Engineer: The target is a gamma-glutamylcyclotransferase AIG2-like domain-containing protein from Paenibacillaceae.

Target sequence: MIRAVHVFVYGSLLPGECNHGIAAPWVLDARPGEVRGRLVDCGAWPALVRGEDALAGRVRGMWLTVRPEALAALDELEDFIGPESPNEYERIWVRDASGQPLEGWAYVWPDARGLPYMTETYWPDRQNKR

Starting antibody Fv, heavy and light chains: VH: QVQLQESGPGLVKPSETLSLTCTVSGFSITINNYHWVRQAPGKGLEWLGVILGSAKAEYNTPFTSRLTISVDTSKNQFSLKLSSVTAADTAVYYCARQRGRAPYHWGQGTLVTVSS VL: EIVLTQSPDFQSVTPKEKVTITCRASQSVRIALHWYQQKPDQSPKLLIKHATTLESGIPSRFSGSGSGTDFTLTINSLEAEDAATYYCQQYNGLPLTFGQGTKLEIK

This is the structural model for those sequences.
Amino acid sequence: MIRAVHVFVYGSLLPGECNHGIAAPWVLDARPGEVRGRLVDCGAWPALVRGEDALAGRVRGMWLTVRPEALAALDELEDFIGPESPNEYERIWVRDASGQPLEGWAYVWPDARGLPYMTETYWPDRQNKR
Amino acid sequence: QVQLQESGPGLVKPSETLSLTCTVSGFSITINNYHWVRQAPGKGLEWLGVILGSAKAEYNTPFTSRLTISVDTSKNQFSLKLSSVTAADTAVYYCARQRGRAPYHWGQGTLVTVSS
Amino acid sequence: EIVLTQSPDFQSVTPKEKVTITCRASQSVRIALHWYQQKPDQSPKLLIKHATTLESGIPSRFSGSGSGTDFTLTINSLEAEDAATYYCQQYNGLPLTFGQGTKLEIK
Repeated sequence: MIRAVHVFVYGSLLPGECNHGIAAPWVLDARPGEVRGRLVDCGAWPALVRGEDALAGRVRGMWLTVRPEALAALDELEDFIGPESPNEYERIWVRDASGQPLEGWAYVWPDARGLPYMTETYWPDRQNKR
Repeated sequence: QVQLQESGPGLVKPSETLSLTCTVSGFSITINNYHWVRQAPGKGLEWLGVILGSAKAEYNTPFTSRLTISVDTSKNQFSLKLSSVTAADTAVYYCARQRGRAPYHWGQGTLVTVSS
Repeated sequence: EIVLTQSPDFQSVTPKEKVTITCRASQSVRIALHWYQQKPDQSPKLLIKHATTLESGIPSRFSGSGSGTDFTLTINSLEAEDAATYYCQQYNGLPLTFGQGTKLEIK
């Protein structure tokens, strides 16, 4: 039996984006999805904000089914040390918002940290903005 | 335990190519991102670029025409080539492994002098 | 490119004094700012990550504050081993940039 977990990715870890290769050795499956929240633009990558002022929003991304060993590599990329620790991103359990029976991990911010929310709900669309 | 070690010639002639290698132990270089940073004697730190786990590199703007960062996964090494060097390229060169979105584990650095 | 300007460039200080170093960003970097210490002939050492978080193993006399464009590193009671050059560094976006450095010397 292959042990697996689900991770929602929405930025640099998306298939075709610059950091996907960090997760790729562990990926067993990928499918489109959405989670509640909004994006902020951190320059080269986004953050998914899931604070109270953002939860009405929806963000498109991909559910990656990965072997659990991937979490160590992803935790290091996102600087998630652990619960109640000084983390850059918090790793939390989230549910799909598009009606799929999917849930799993995502790397998020609990608030926008003073940044304006993006109007885009899908990080790759930032390059088509006018 | 992560260790990074820079290696390469300490002396390079003007107009030639500066070539350095960083050997990484303790982690696979395909799992994270790795940076080159330099420091001219008596000066501040200057970010040169990063090689991503996908082997795609991003460069600081002044270096885009002269700098190549590459990876050799079989040796767990990544490398820097800086072409057409001048005395202004004399510096201590550091390699570093990323944690979060910034350099975190640093090598000890290696001085490269550009001189005739 | 995000320019980081530190102040002062240099300060001669007495042990046990409180020392304040500032870093100003040319545009908001939110909390995406690190502080490094570099002693002569050594590689940089991370002191403060994410503007305010003390790195593991760093003495509690070091603290960081600020967000957005204005940041401060504080050494609450300076010790002799704190003589070093201090750099702020932003990671809000590429290219990564450093402040020009602040050199502290002991009187």

Analyst: All structures and outcomes discussed here are computed predictions, unverified by measurement.

Engineer: Numbering each chain sequentially, the first round is heavy Asn33Thr + light Lys49Met. The CDR-H1 asparagine rests against target Ile22, and the framework lysine forms a salt bridge with target Asp79. Is it correct to say this variant outperforms the starting design?

Analyst: No, it is predicted to underperform badly, so the start remains the baseline. No reliable pose emerges. Losing the charge pair may matter, but the two changes cannot be separated.

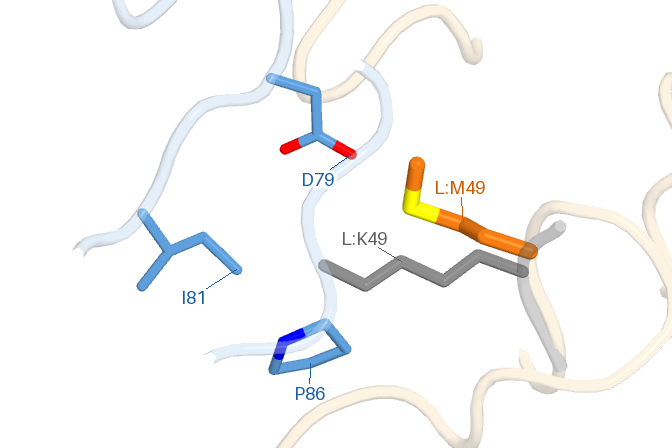
Light Lys49Met, overlaid on the earlier pose near target Asp79, Ile81 and Pro86, with the old side chain gray, the new one orange and target residues blue. Dashes in these pictures mark polar contacts in a single prediction; the text counts only contacts that most of the models share.

Engineer: Next is heavy Ile31Thr + Asn32Met, in CDR-H1. The isoleucine lies against target Ala73, while the asparagine only grazes target Glu76. Should I expect a boost in binding?

Analyst: Yes, a boost is predicted, and this becomes the baseline. Heavy Thr31 meets target Trp26, and heavy Met32 packs against target Glu76 and Leu77. Heavy Arg101 and light Lys49 also gain hydrogen bonds to the target backbone, at Leu77 and Pro86 respectively. Methionine's long nonpolar chain may fit this helix better, though either change could be responsible.

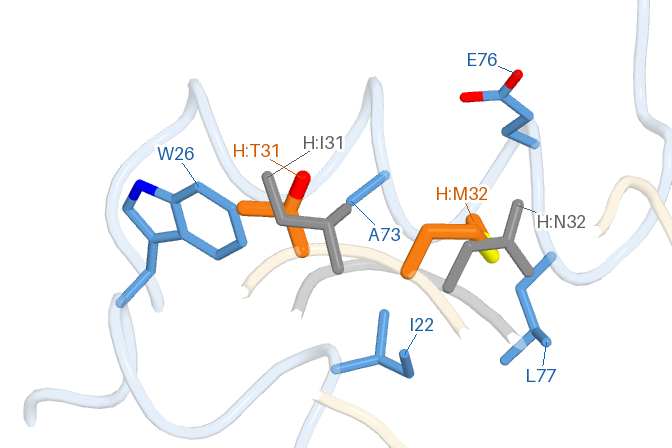
Heavy Ile31Thr + Asn32Met with target Ile22, Trp26, Ala73, Glu76 and Leu77.

Engineer: Does heavy Met32His + light Tyr91Asn make the binder stick better? The methionine covers target Glu76 and Leu77, and the CDR-L3 tyrosine touches target Trp45.

Analyst: No, predicted binding is worse. Heavy His32 hydrogen-bonds to target Glu76 but gives up the packing, while light Asn91 still touches target Trp45. Nearby contacts rearrange, and heavy Arg99 loses its salt bridge to target Glu76. A polar bond may be poor compensation for nonpolar packing, although the light change could contribute.

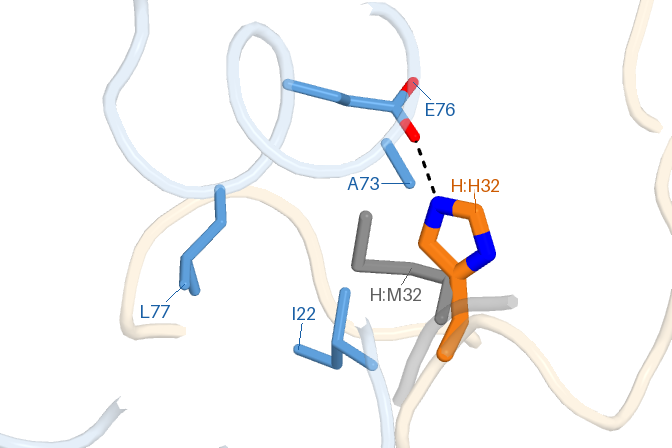
Heavy Met32His with target Ile22, Ala73, Glu76 and Leu77.

Engineer: Does light Arg30Leu + Tyr91Leu tend to improve or spoil binding? The CDR-L1 arginine touches target Asp41, Cys42 and Leu115 and hydrogen-bonds to that aspartate's backbone. The tyrosine sits on target Trp45.

Analyst: It seems to do neither in the predictions, so the baseline stays. Light Leu30 keeps only the packing with target Asp41 and Cys42, and light Leu91 still meets target Trp45. Nonpolar contact may be enough at both positions.

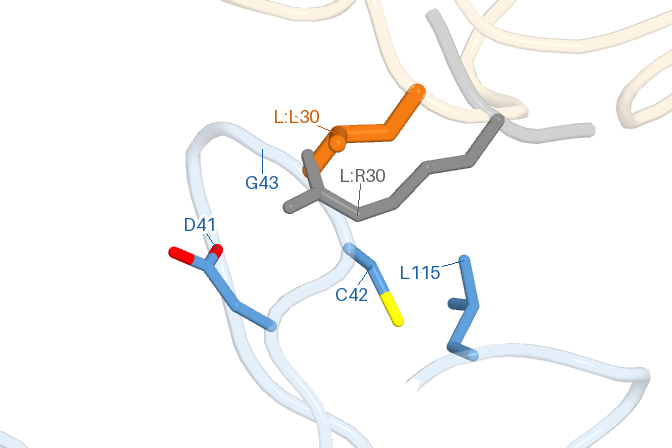
Light Arg30Leu with target Asp41, Cys42, Gly43 and Leu115.

Engineer: In CDR-H3, heavy Gly100 makes a backbone-to-backbone hydrogen bond with target Glu76. Is it fair to say heavy Gly100Ala outperforms the baseline?

Analyst: No, it is predicted to underperform. The alanine touches target Asp79, but the backbone bond disappears, as does the one from heavy Arg101 to target Leu77. Even a methyl group probably keeps the loop from settling against the end of the helix.

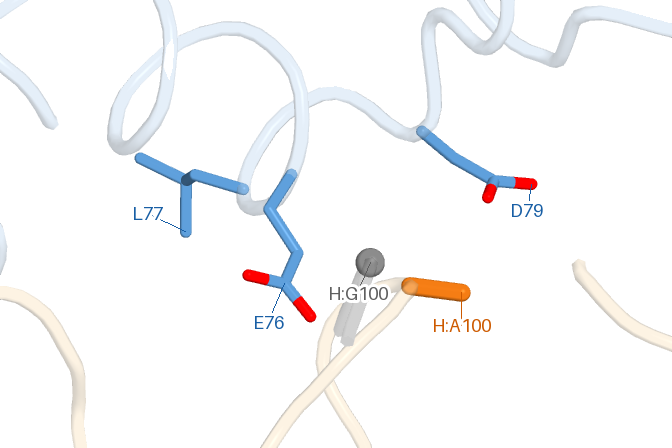
Heavy Gly100Ala with target Glu76, Leu77 and Asp79.

Engineer: Its neighbour, heavy Arg101, lies against target Trp45, bonds to the backbone of target Leu77 and forms a salt bridge with target Glu78. Should I expect heavy Arg101Leu to boost binding?

Analyst: No, expect a decline. Leucine keeps the tryptophan contact but can make neither polar interaction, and light Lys49 loses its bond to target Pro86. This site appears to need arginine's charged tip as well as its hydrocarbon stem.

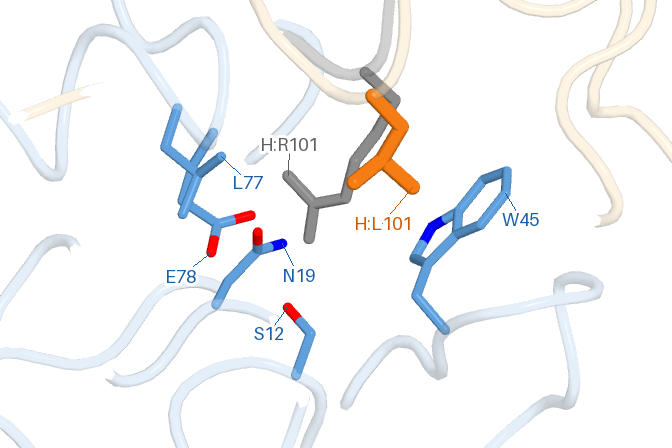
Heavy Arg101Leu with target Trp45, Leu77 and Glu78.

Engineer: Does heavy Asn33Val + Arg101Met make it stick better? In this baseline the asparagine hydrogen-bonds to target Asn19, and the arginine engages target Trp45, Leu77 and Glu78.

Analyst: No, modelled binding is far worse. There is no dependable pose to read contacts from. Both replacements are nonpolar, so the likely cost is removing polar anchors from two loops at once.

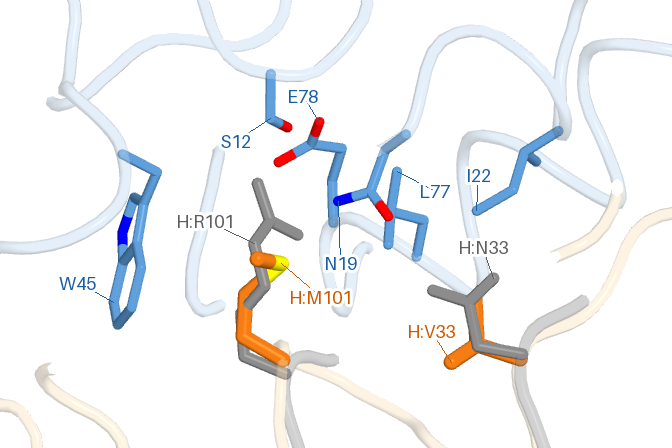
Heavy Asn33Val + Arg101Met with target Asn19, Ile22, Trp45, Leu77 and Glu78.

Engineer: Would heavy Arg99Gln + Arg101Phe improve or spoil binding? Heavy Arg99, also in CDR-H3, forms salt bridges with target Glu76 and Asp79, while heavy Arg101 pairs with target Glu78.

Analyst: It is predicted to spoil it severely, and the binder's placement is again uncertain. Two positive charges vanish opposite an acidic stretch, and presumably neither an amide nor an aromatic ring can stand in for them.

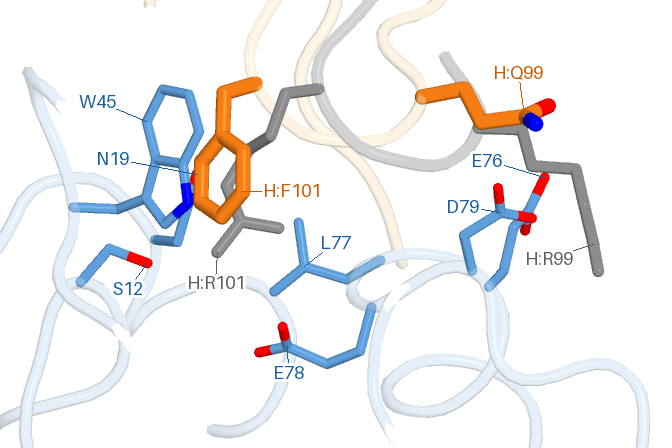
Heavy Arg99Gln + Arg101Phe with target Trp45, Glu76, Glu78 and Asp79.

Engineer: Heavy Gly100Tyr replaces the glycine bonded to the backbone of target Glu76. Is it correct that this outperforms the baseline?

Analyst: No, its computed binding falls far short. Tyrosine trades that bond for contact with target Asp79, and light Ile31 comes away from target Trp109 and Arg113. It fares worse than alanine, which suggests that more bulk here causes more disruption.

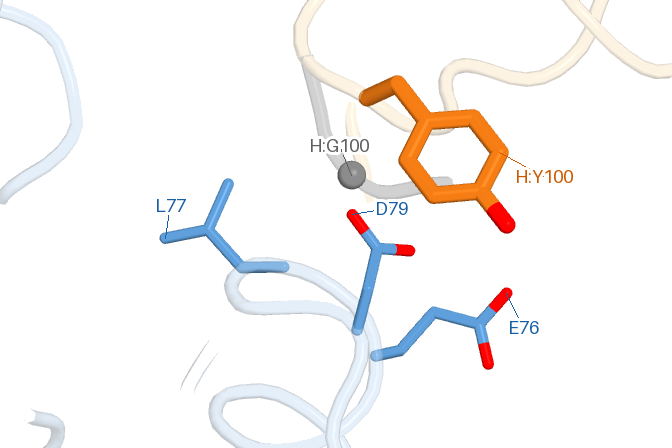
Heavy Gly100Tyr with target Glu76, Leu77 and Asp79.

Engineer: Should I expect a boost from heavy Thr30Ser + Gly100Ala? The CDR-H1 threonine just brushes target Gly21, and the glycine has its bond to target Glu76.

Analyst: No, a decline is expected. Heavy Ser30 makes no lasting contact, heavy Ala100 touches target Asp79, and the pose shifts, losing several polar links. The alanine was already harmful alone, and the serine does not appear to rescue it.

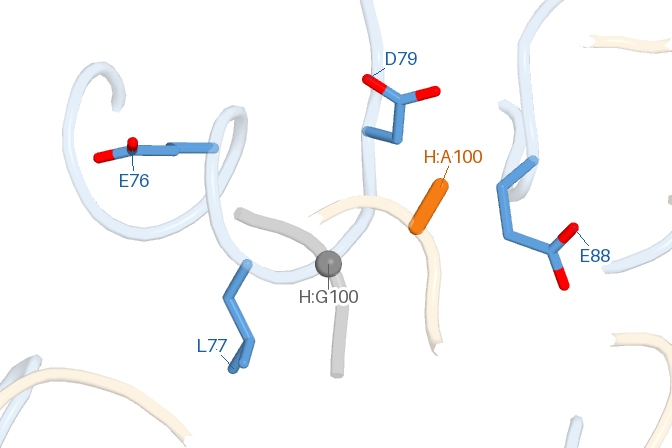
Heavy Gly100Ala with target Glu76, Leu77, Asp79 and Glu88.

Engineer: This round is heavy Leu52Phe + Ser54Ala, in CDR-H2. The leucine skims target Cys18 and Asn19, and the serine has no consistent partner. Does the binder stick better?

Analyst: Yes, predicted binding improves, and both changes join the baseline. Heavy Phe52 packs against target Cys18, while heavy Ala54 still lacks a partner. The larger ring plausibly closes a gap beside this target loop, though neither change is tested alone.

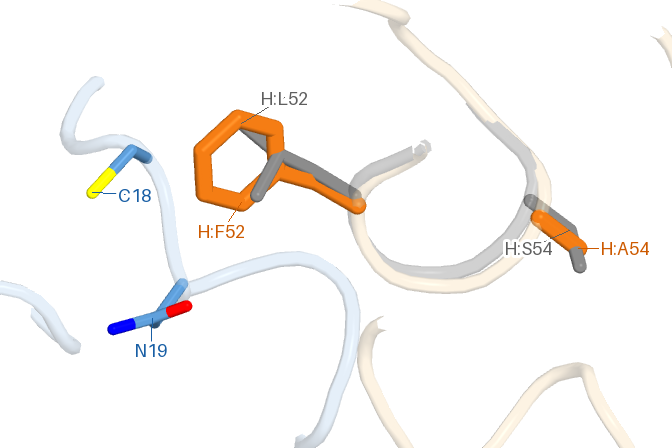
Heavy Leu52Phe + Ser54Ala with target Cys18 and Asn19.

Engineer: Light Ile31, in CDR-L1, leans on target Trp109. Does light Ile31Glu tend to improve or spoil binding?

Analyst: Neither, by the predictions, so isoleucine stays. The glutamate leaves the tryptophan and only just reaches target Arg113, while light His50 gains a hydrogen bond to that arginine. The loss and gain may cancel.

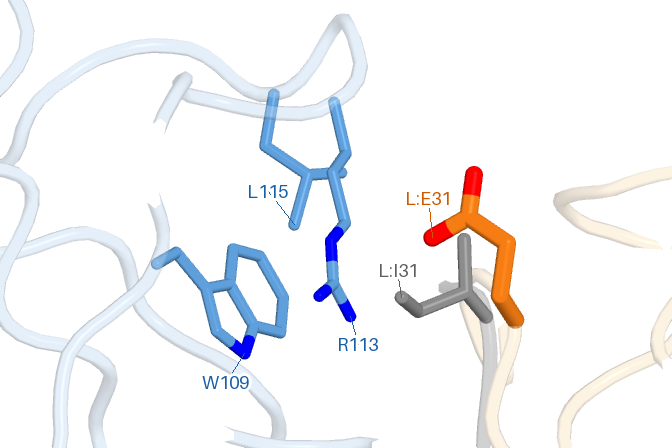
Light Ile31Glu with target Trp109, Arg113 and Leu115.

Engineer: Is it correct to say heavy Arg101Leu + light Thr53Tyr outperforms the baseline? The arginine holds target Trp45, Leu77 and Glu78, and the CDR-L2 threonine rests on target Pro86.

Analyst: No, it is predicted to underperform by a wide margin. Heavy Leu101 retains only target Trp45, and light Tyr53 leaves the proline for a faint contact with target Arg113. The leucine hurt on its own earlier, and a ring too bulky for this spot may add to the damage.

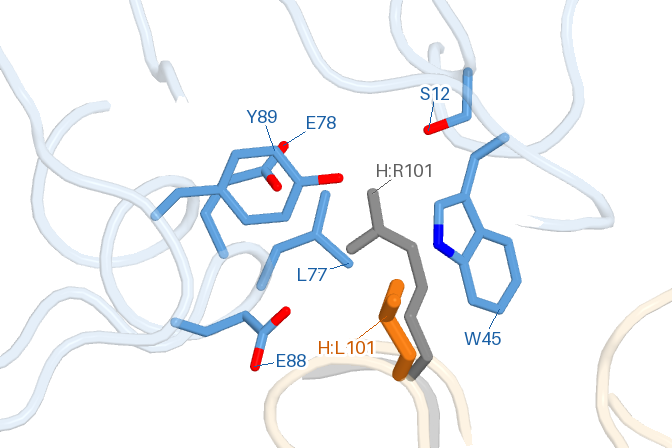
Heavy Arg101Leu with target Trp45, Leu77, Glu78 and Tyr89.

Engineer: Should I expect heavy Gly53Ser + Gly100Asn to boost binding? The first glycine, in CDR-H2, hardly reaches target Ile22, and the second bonds to target Glu76.

Analyst: No, expect a steep decline. Heavy Ser53 gains packing with target Gly21 and Ile22, but heavy Asn100 exchanges its backbone bond for contact with target Asp79, and heavy Arg101 loses its bond to target Leu77. The resemblance to the other heavy Gly100 changes points to the asparagine, without clearing the serine.

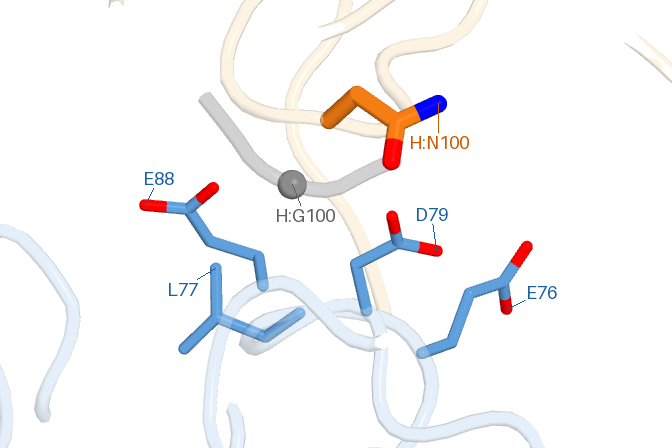
Heavy Gly100Asn with target Glu76, Leu77, Asp79 and Glu88.

Engineer: Does light Thr53Leu, replacing the threonine against target Pro86, make the binder stick better?

Analyst: Yes, modelled binding improves, making this the baseline. Leucine keeps the proline contact, and light Lys49 now packs there too. A flexible, medium-sized nonpolar side chain probably suits the proline ring better than the shorter, partly polar threonine.

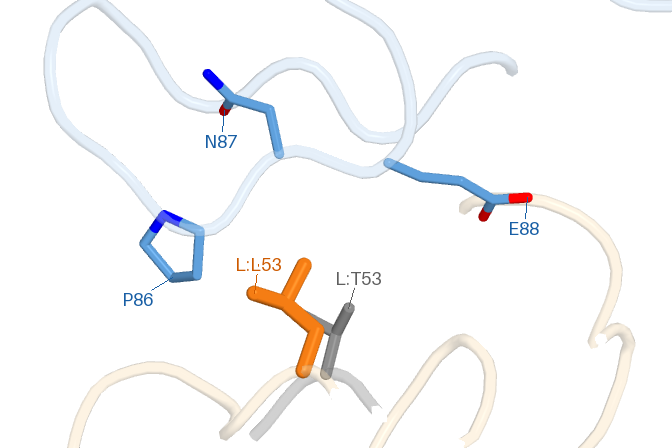
Light Thr53Leu with target Pro86, Asn87 and Glu88.

Engineer: Would heavy Arg99Pro + light Leu53Pro improve or spoil binding? The arginine now pairs with target Asp79, and the leucine covers target Pro86.

Analyst: It is predicted to spoil it badly. Heavy Pro99 touches target Glu76 with no salt bridge, and light Pro53 merely grazes target Glu88. Heavy Arg101 and light Arg30 both lose their bonds to the target backbone. Besides removing charge and packing, the rigid prolines may distort their loops.

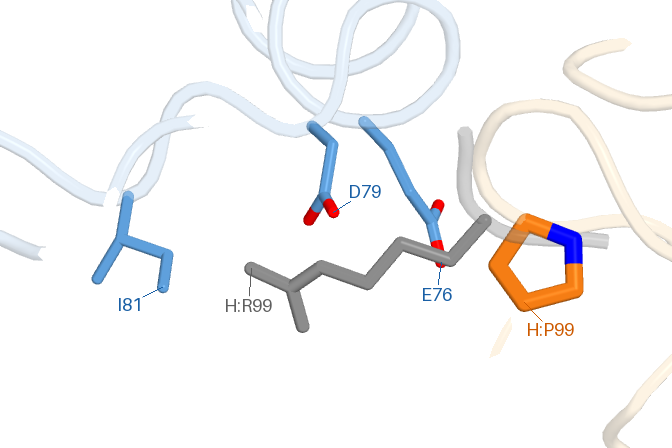
Heavy Arg99Pro with target Glu76, Asp79 and Ile81.

Engineer: Which design comes out best overall?

Analyst: The one carrying heavy Ile31Thr + Asn32Met + Leu52Phe + Ser54Ala and light Thr53Leu. It is predicted to bind far better than the start, with a confidently modelled interface.

Final sequence: VH: QVQLQESGPGLVKPSETLSLTCTVSGFSITTMNYHWVRQAPGKGLEWLGVIFGAAKAEYNTPFTSRLTISVDTSKNQFSLKLSSVTAADTAVYYCARQRGRAPYHWGQGTLVTVSS VL: EIVLTQSPDFQSVTPKEKVTITCRASQSVRIALHWYQQKPDQSPKLLIKHATLLESGIPSRFSGSGSGTDFTLTINSLEAEDAATYYCQQYNGLPLTFGQGTKLEIK

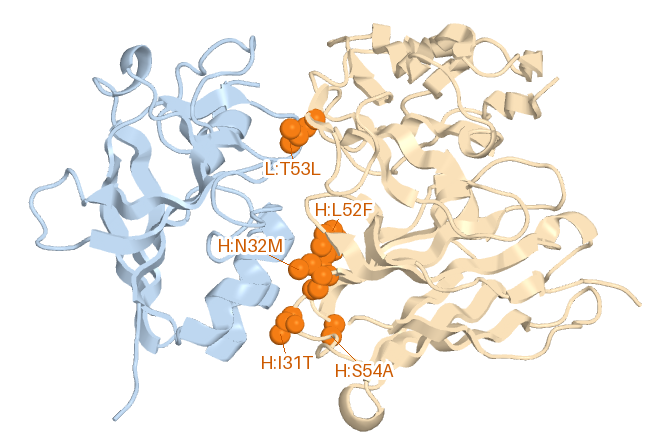
The whole final complex, with the target pale blue, the binder pale orange and side chains that differ from the start as orange spheres.

Engineer: So what does this target want from a binder?

Analyst: The predictions favor a positively charged CDR-H3 facing its acidic stretch: heavy Arg97, Arg99 and Arg101 pair with target Glu76, Asp79 and Glu78 respectively. The evidence is most direct for heavy Arg101, and for heavy Gly100, where every replacement tried loses the backbone bond. Heavy Asn33 and light Lys49 add polar links to target Asn19 and Asp79, though they are only changed alongside other residues.

Around that core, the predictions favor well-fitted nonpolar side chains: light Leu53 on target Pro86 and, from paired changes, heavy Met32 on target Glu76 and Leu77 and heavy Phe52 on target Cys18. Light positions 30, 31 and 91 tolerate some substitution. They argue against any side chain at heavy 100, neutralizing the CDR-H3 arginines or trading polar anchors for nonpolar residues and, less certainly, against tyrosine or proline at light 53.